The target is a DUF6972 domain-containing protein from Cyanophyceae.

Target sequence: MSLENLARNDQRYIDRHLRGTQQMQRELSRTGSADVFVDEAMLRWVEQKLLQNVIFTGRVRGADQYGYLFNDVIGYRIDLKGSEIPLCYGELKIKDGRYHAIPRTKASY

Starting binder sequence: MPYAALRILMDFLGMSYEDARDILYEAEDIDEDELVKLLKENAKIPRSDEEIKEAAKKIIELIKQ

Predicted complex (target, then binder):
């Protein structure tokens, strides 16, 4: 897969992973959990790190996935009670020439 | 409980959090029949077709609140 012609995905796929957005709050209320980056700067840094250091982890329903276990906390999983657990795994999903990053505890799939 | 959709996928169907989360991301953009197909393909605990259909219906109800 070529990485040269990729664009960021639609803003809703990014906003759900940023604390305090309507998309993040909708995800939390509807599913019971939200996975967010520590801030927007971390989200952008993780995007660029993954685009530069592509470690393919799988293809799921048409999306190529790349991932990396970072040495520090990049995000948090928040539940409805406000409890948070740290996330250190960054995943880049690429579908239809568009990418977005997700913070996780481990690879999906 | 408003967060039961994750519990259905994880507890009833045996999925990891990461797999369940991906299915819920997709469920916002697909219909019930497509969700039934995803659940059948990804369930880790054996369930009947009727149980899968009922689970999909409940997930849709929960995420559309």
């Amino acid at each position: 897969m070529s990485l040269e012609n990729l664009a960021r995905n639609d803003q809703r796929y990014i906003d759900r992973h940023l604390r305090g957005t309507q998309q993040m709050q909708r995800e939390l209320s509807r599913t019971g959990s939200a996975d967010v980056f520590v801030d927007e700067a971390m989200l952008r840094w993780v995007e660029q790190k993954l685009l530069q250091n592509v470690i393919f982890t799988g293809r799921v329903r048409g999306a190529d996935q790349y991932g990396y276990l970072f040495n520090d906390v990049i995000g948090y999983r928040i539940d409805l009670k406000g409890s948070e657990i740290p996330l250190c795994y960054g995943e880049l999903k690429i579908k239809d020439g568009r990418y977005h990053a997700i913070p996780r505890t481990k690879a999906s799939y | 409980m408003p967060y039961a959709a994750l519990r259905i996928l994880m507890d009833f169907l045996g999925m990891s959090y990461e797999d369940a989360r991906d299915i819920l991301y997709e469920a916002e953009d697909i219909d019930e029949d497509e969700l039934v197909k995803l659940l059948k393909e990804n369930a880790k605990i054996p369930r009947s077709d009727e149980e899968i259909k009922e689970a999909a219906k409940k997930i849709i109800e929960l995420i559309k609140q």

All structures and outcomes here are computed predictions, and none has been measured in an experiment.

What happens when the binder's Asp22, in helix 2, changes to Ile? The change is expected to reduce affinity. Asp22 forms salt bridges with the target's Lys93 and Arg104 and a hydrogen bond with Ser108, though it also lies near the like-charged Glu91. Ile can make none of these bonds, which probably explains why the variant has no reliable bound pose.

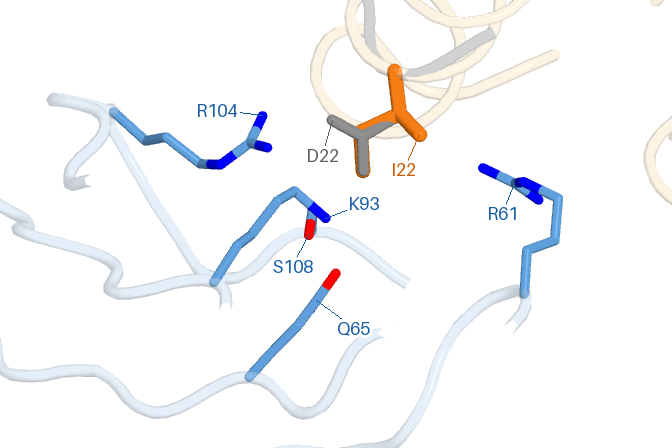
Asp22 to Ile, overlaid on the earlier pose near the target's Lys93, Arg104 and Ser108, with the old side chain gray, the new one orange and target residues blue. The close-ups each come from a single predicted structure, whose polar contacts are dashed; the text goes by what most predictions agree on, which may be fewer bonds.

How does Leu6 to Thr, in the binder's helix 1, fare? It scores below the starting design. Leu6 rests against the target's Thr31, and with Thr the complex becomes uncertain. A shorter, more polar side chain may cover that spot less well.

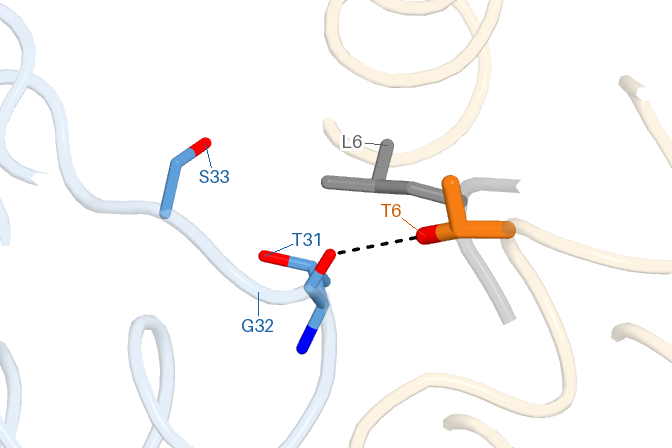
Leu6 to Thr beside the target's Thr31, Gly32 and Ser33.

Does trimming the binder's Ile23 to Val, in helix 2, matter? It brings a predicted loss, with no dependable placement on the target. Ile23 only grazes the target's Arg61, so its contacts do little to explain the result.

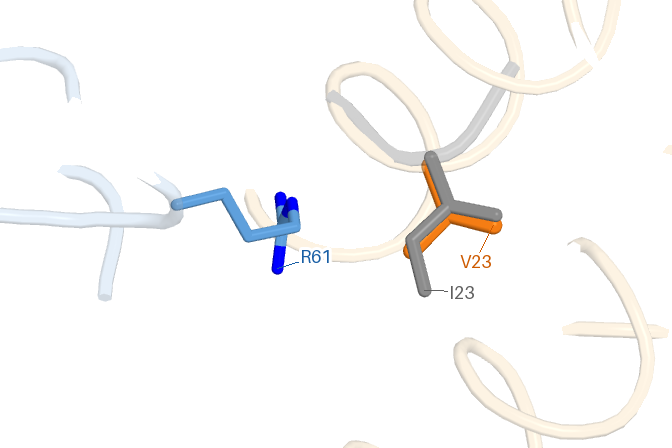
Ile23 to Val, overlaid on the earlier pose beside the target's Arg61.

What about Leu38 to Ser, in the binder's helix 3? This is expected to reduce affinity. Leu38 lies against Arg61, in a target loop, and the Ser variant is not docked convincingly. Arginine has a hydrocarbon stem that Leu can cover, and the small, polar Ser probably cannot.

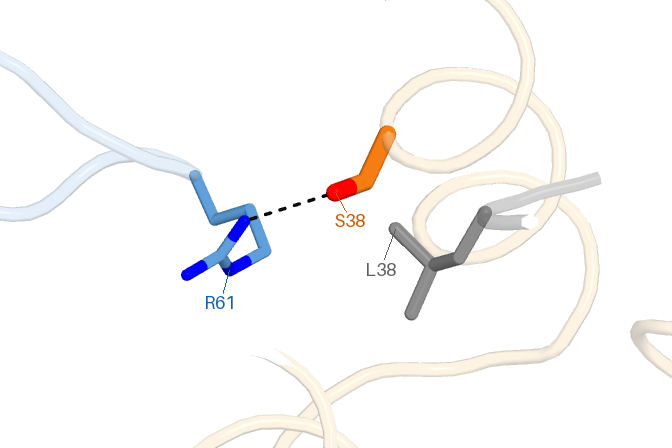
Leu38 to Ser next to the target's Arg61.

What follows from Tyr25 to Phe, which removes a hydroxyl from the binder's helix 2? The result is a predicted gain. Tyr25 leans on the target's Arg16 and Glu27, whereas Phe25 nestles against Arg12, Tyr13, Arg16 and Gln23 and makes a backbone hydrogen bond to Arg12. The binder's Asp29 also gains packing against Arg12, and its Asp22 is no longer close to the target's Glu91. The less polar ring seems to settle better on this helical surface. This design becomes the current lead, and Phe25 is carried forward.

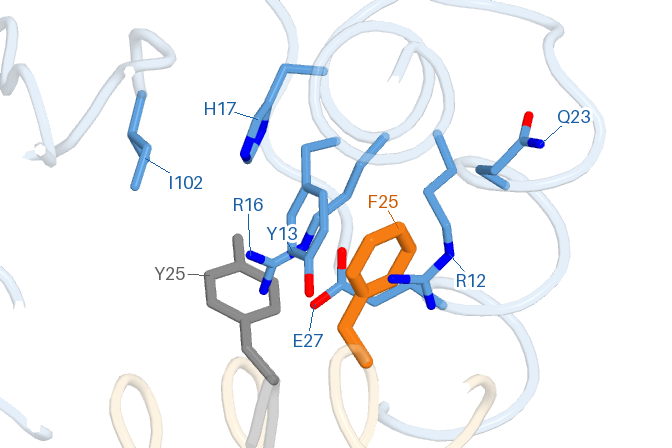
Tyr25 to Phe among the target's Arg12, Tyr13, Arg16, Gln23 and Glu27.

How does the binder respond to Leu24 to Ile, also in helix 2? The design scores below the current lead, and its pose is uncertain. Leu24 makes only glancing contact with the target's Thr31. Ile branches closer to the backbone and may suit the helix less well, but the contacts do not settle the cause.

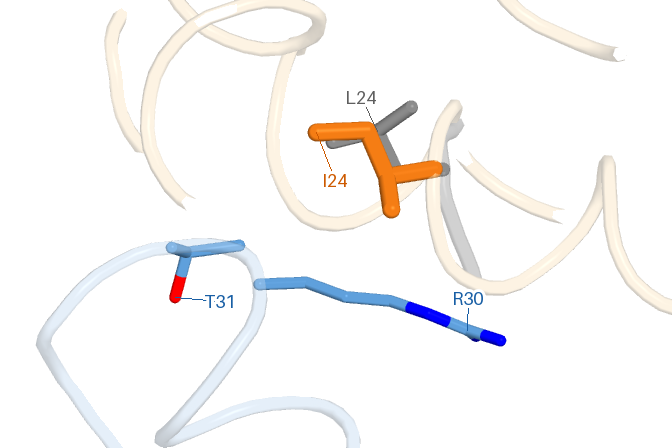
Leu24 to Ile near the target's Arg30 and Thr31.

What does Asn42 to Met do in the binder's helix 3? It is expected to reduce affinity sharply. Asn42 sits against the target's Arg61, and no credible complex emerges with Met. A longer, nonpolar side chain may fit poorly here, although this contact alone hardly accounts for so large an effect.

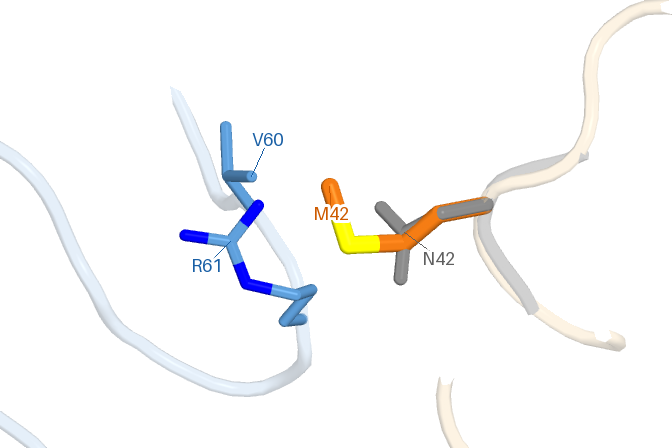
Asn42 to Met, overlaid on the earlier pose by the target's Val60 and Arg61.

What if the charge is reversed in the binder's helix 2, with Glu18 to Arg? The predicted loss is large. Glu18 forms a salt bridge with the target's Arg77, while the Arg variant finds no trustworthy pose. Repulsion is a likely cause, since a positive side chain now occupies a site facing a target arginine.

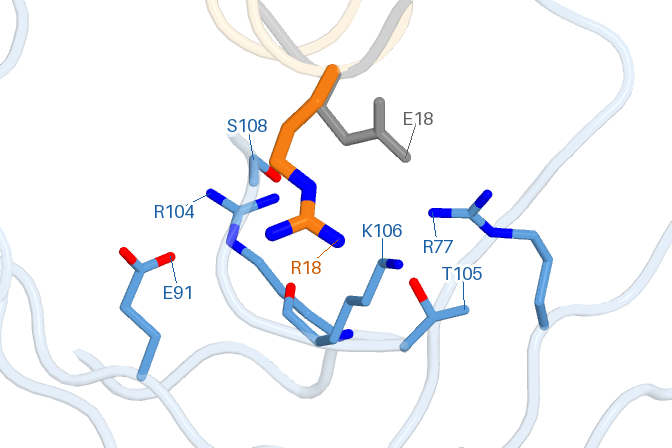
Glu18 to Arg, overlaid on the earlier pose near the target's Arg77, Glu91, Arg104 and Lys106.

How does Glu26 to Val, further along the binder's helix 2, compare? It scores far below the current lead. Glu26 pairs with the target's Arg61 in a salt bridge, and without it the binding arrangement is unresolved. Val has neither the charge nor the reach for that pairing, and it is also a poorer helix former.

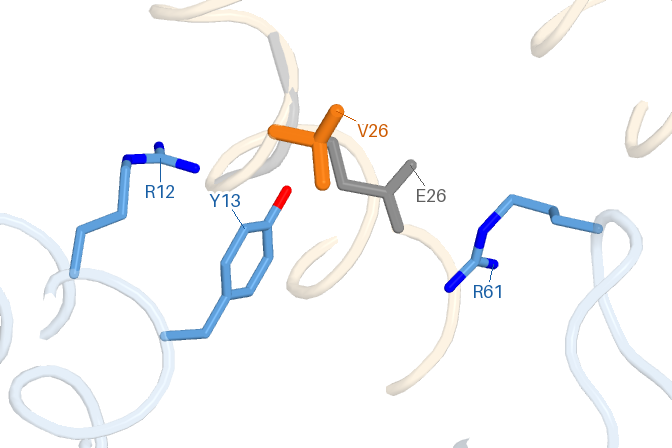
Glu26 to Val, overlaid on the earlier pose near the target's Arg12, Tyr13 and Arg61.

What comes of changing the binder's Arg21 to Tyr, in the same helix? This is expected to reduce affinity greatly, and no pose is well supported. Arg21 forms salt bridges with the target's Glu27 and Asp35 and lies against Thr31 and Ser33. Tyr would remove a positive charge from near the target's Arg16 and Arg77, but losing the acidic partners apparently matters more.

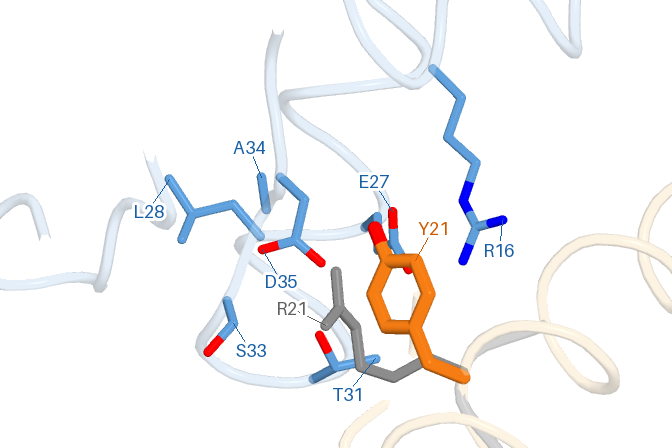
Arg21 to Tyr, overlaid on the earlier pose among the target's Glu27, Thr31, Ser33 and Asp35.

What is the effect of Tyr3 to Leu, in the loop at the binder's N-terminus? It gives a predicted loss. Tyr3 spreads over the target's Arg30, Thr31 and Gly32, whereas the Leu variant cannot be placed reliably. This stretch may need a broad, flat side chain.

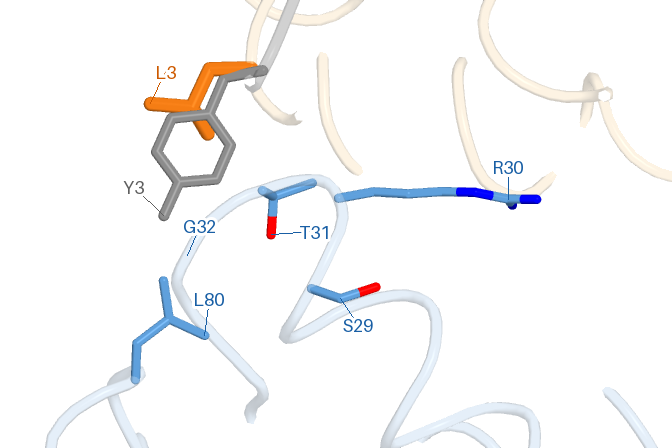
Tyr3 to Leu beside the target's Arg30, Thr31 and Gly32.

And how does the binder's Tyr3 to His fare? It too scores below the current lead. His3 still touches the target's Thr31 but gives up Arg30 and Gly32. The binder's Tyr17 also loses its hydrogen bond to the target's Thr31 backbone and its packing against Ser33. Taken with the Leu result, this suggests that the size of the ring matters as well as its flatness.

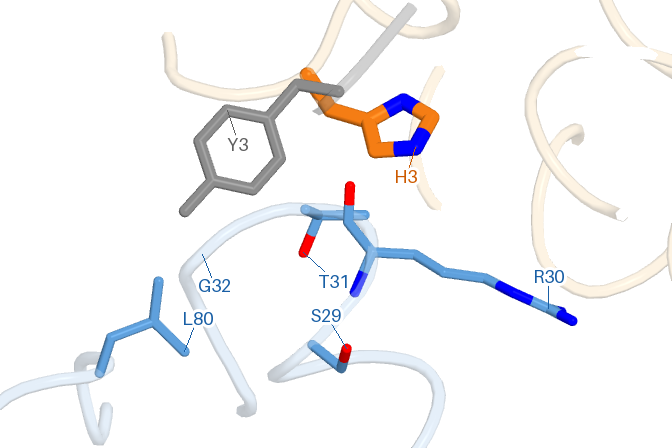
Tyr3 to His beside the target's Arg30, Thr31 and Gly32.

What happens with Phe25 to Lys in the binder's helix 2? The predicted loss is severe, and the bound pose is in doubt. Lys removes the ring that lies against the target's Arg12, Tyr13, Arg16 and Gln23, and probably brings a positive charge close to the arginines. Of the residues tried here, the least polar does best.

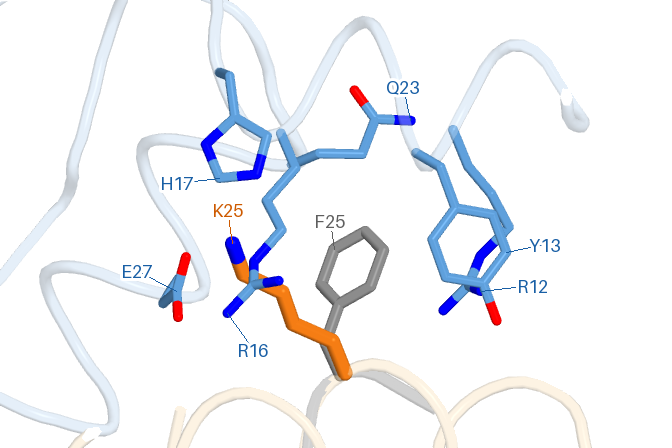
Phe25 to Lys, overlaid on the earlier pose among the target's Arg12, Tyr13, Arg16 and Gln23.

What does the binder's Tyr17 to Asp, also in helix 2, bring? It is expected to enhance affinity. Tyr17 hydrogen bonds to the target's Thr31 backbone and to Ser33, which it also rests on. Asp17 trades these contacts for a salt bridge with Arg77.

The binder's neighboring residues adjust. Glu18 gives up the target's Arg77 and settles against Arg104 and Ser108. Arg21 loses its packing on Thr31, but gains a backbone hydrogen bond to the target's Arg16 and sheds their like-charge clash. An extra acid seems to suit this basic surface. This design becomes the current lead, carrying Asp17 and Phe25.

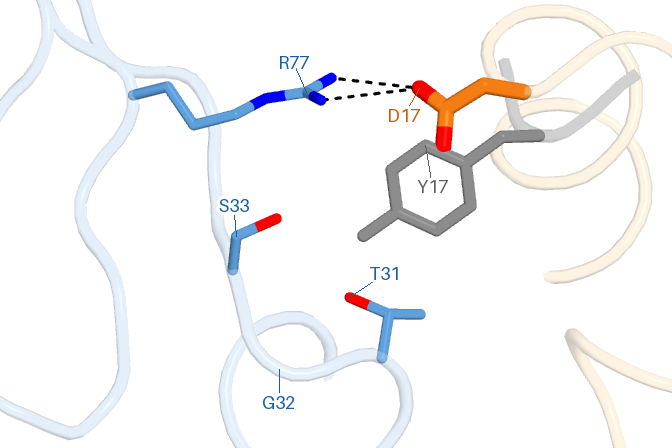
Tyr17 to Asp near the target's Thr31, Ser33 and Arg77.

How does Leu6 to Tyr, in the binder's helix 1, turn out? It scores far above the current lead. Tyr6 touches the target's Thr31, just as Leu6 does, and the new contacts appear elsewhere: the binder's Tyr3 reaches the target's Ser29, Arg21 regains its packing on Thr31, and Glu26 regains a salt bridge with Arg61. The larger side chain may seat the whole binder better, which would also fit the loss with the smaller Thr. Tyr6 joins Asp17 and Phe25 in the current lead.

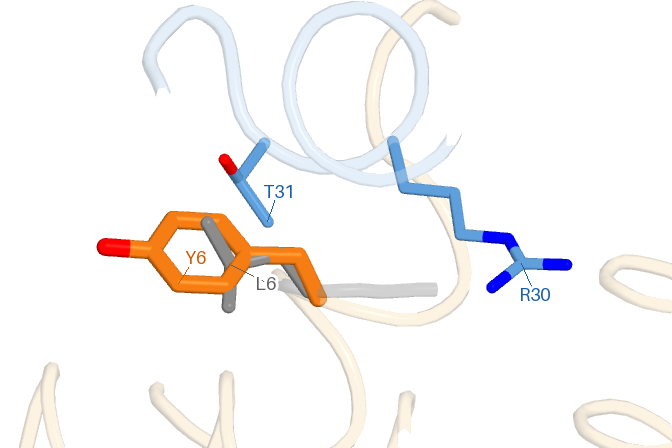
Leu6 to Tyr beside the target's Arg30 and Thr31.

Does shortening the binder's Glu18 to Asp, in helix 2, make a difference? Predicted affinity is essentially unchanged. Glu18 lies against the target's Arg104 and Ser108, near the like-charged Glu91. Asp18 stays against Arg104 and adds a salt bridge to it, while leaving Ser108 and Glu91 behind. Given the Arg result, charge seems to matter more than length here. The current lead keeps Glu18.

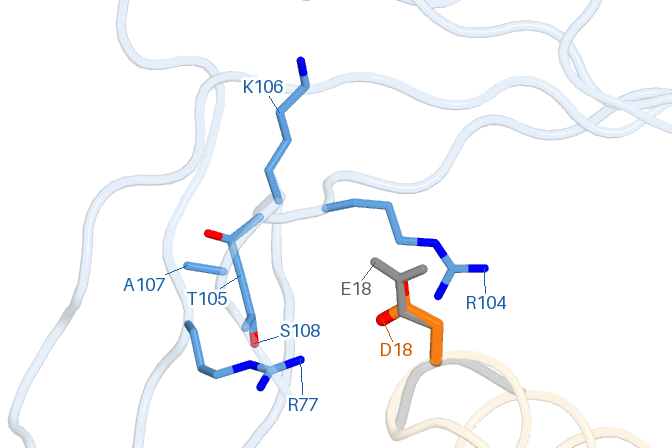
Glu18 to Asp near the target's Arg77, Arg104 and Ser108.

The best design overall combines Leu6 to Tyr, Tyr17 to Asp and Tyr25 to Phe. It scores far above the starting design, and its interface is predicted with confidence.

Final binder sequence: MPYAAYRILMDFLGMSDEDARDILFEAEDIDEDELVKLLKENAKIPRSDEEIKEAAKKIIELIKQ

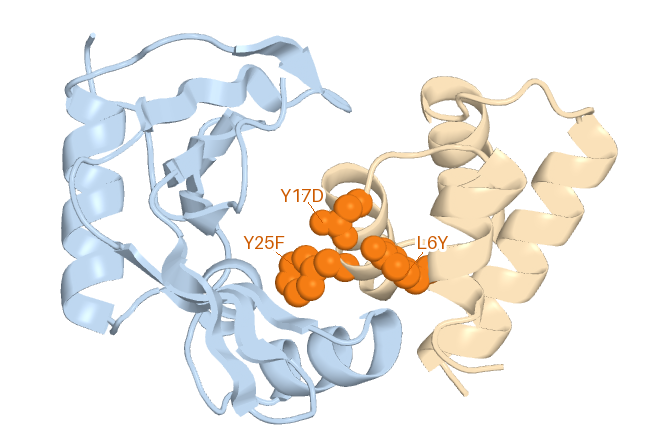
The final complex, with the target pale blue, the binder pale orange and the side chains that differ from the start as orange spheres.

What, then, does this target want from a binder? The predictions favor a largely acidic face on the binder's helix 2, matched to the target's many basic residues. In the final model, Asp17 pairs with the target's Arg77, Asp22 with Arg16, Arg61, Lys93 and Arg104, and Glu26 with Arg61, while position 18 accepts either acid beside Arg104. The binder's Asp19, Glu28 and Asp29 also form salt bridges, but are untested. The exception is the binder's Arg21, whose positive charge meets the target's Glu27.

The predictions also favor large aromatic side chains: Phe at binder position 25 against the target's Arg12, Tyr13, Arg16 and Gln23, and Tyr at positions 3 and 6 around the target's Thr31. They argue against positive charges at binder positions 18 and 25, nonpolar replacements at 22 and 26, Tyr at 21, and smaller side chains at 3 and 6. The binder's Ile23, Leu38 and Asn42, which border the target's Arg61, are best kept, as is Leu24, since even modest contacts can belong to positions where a change brings a predicted loss.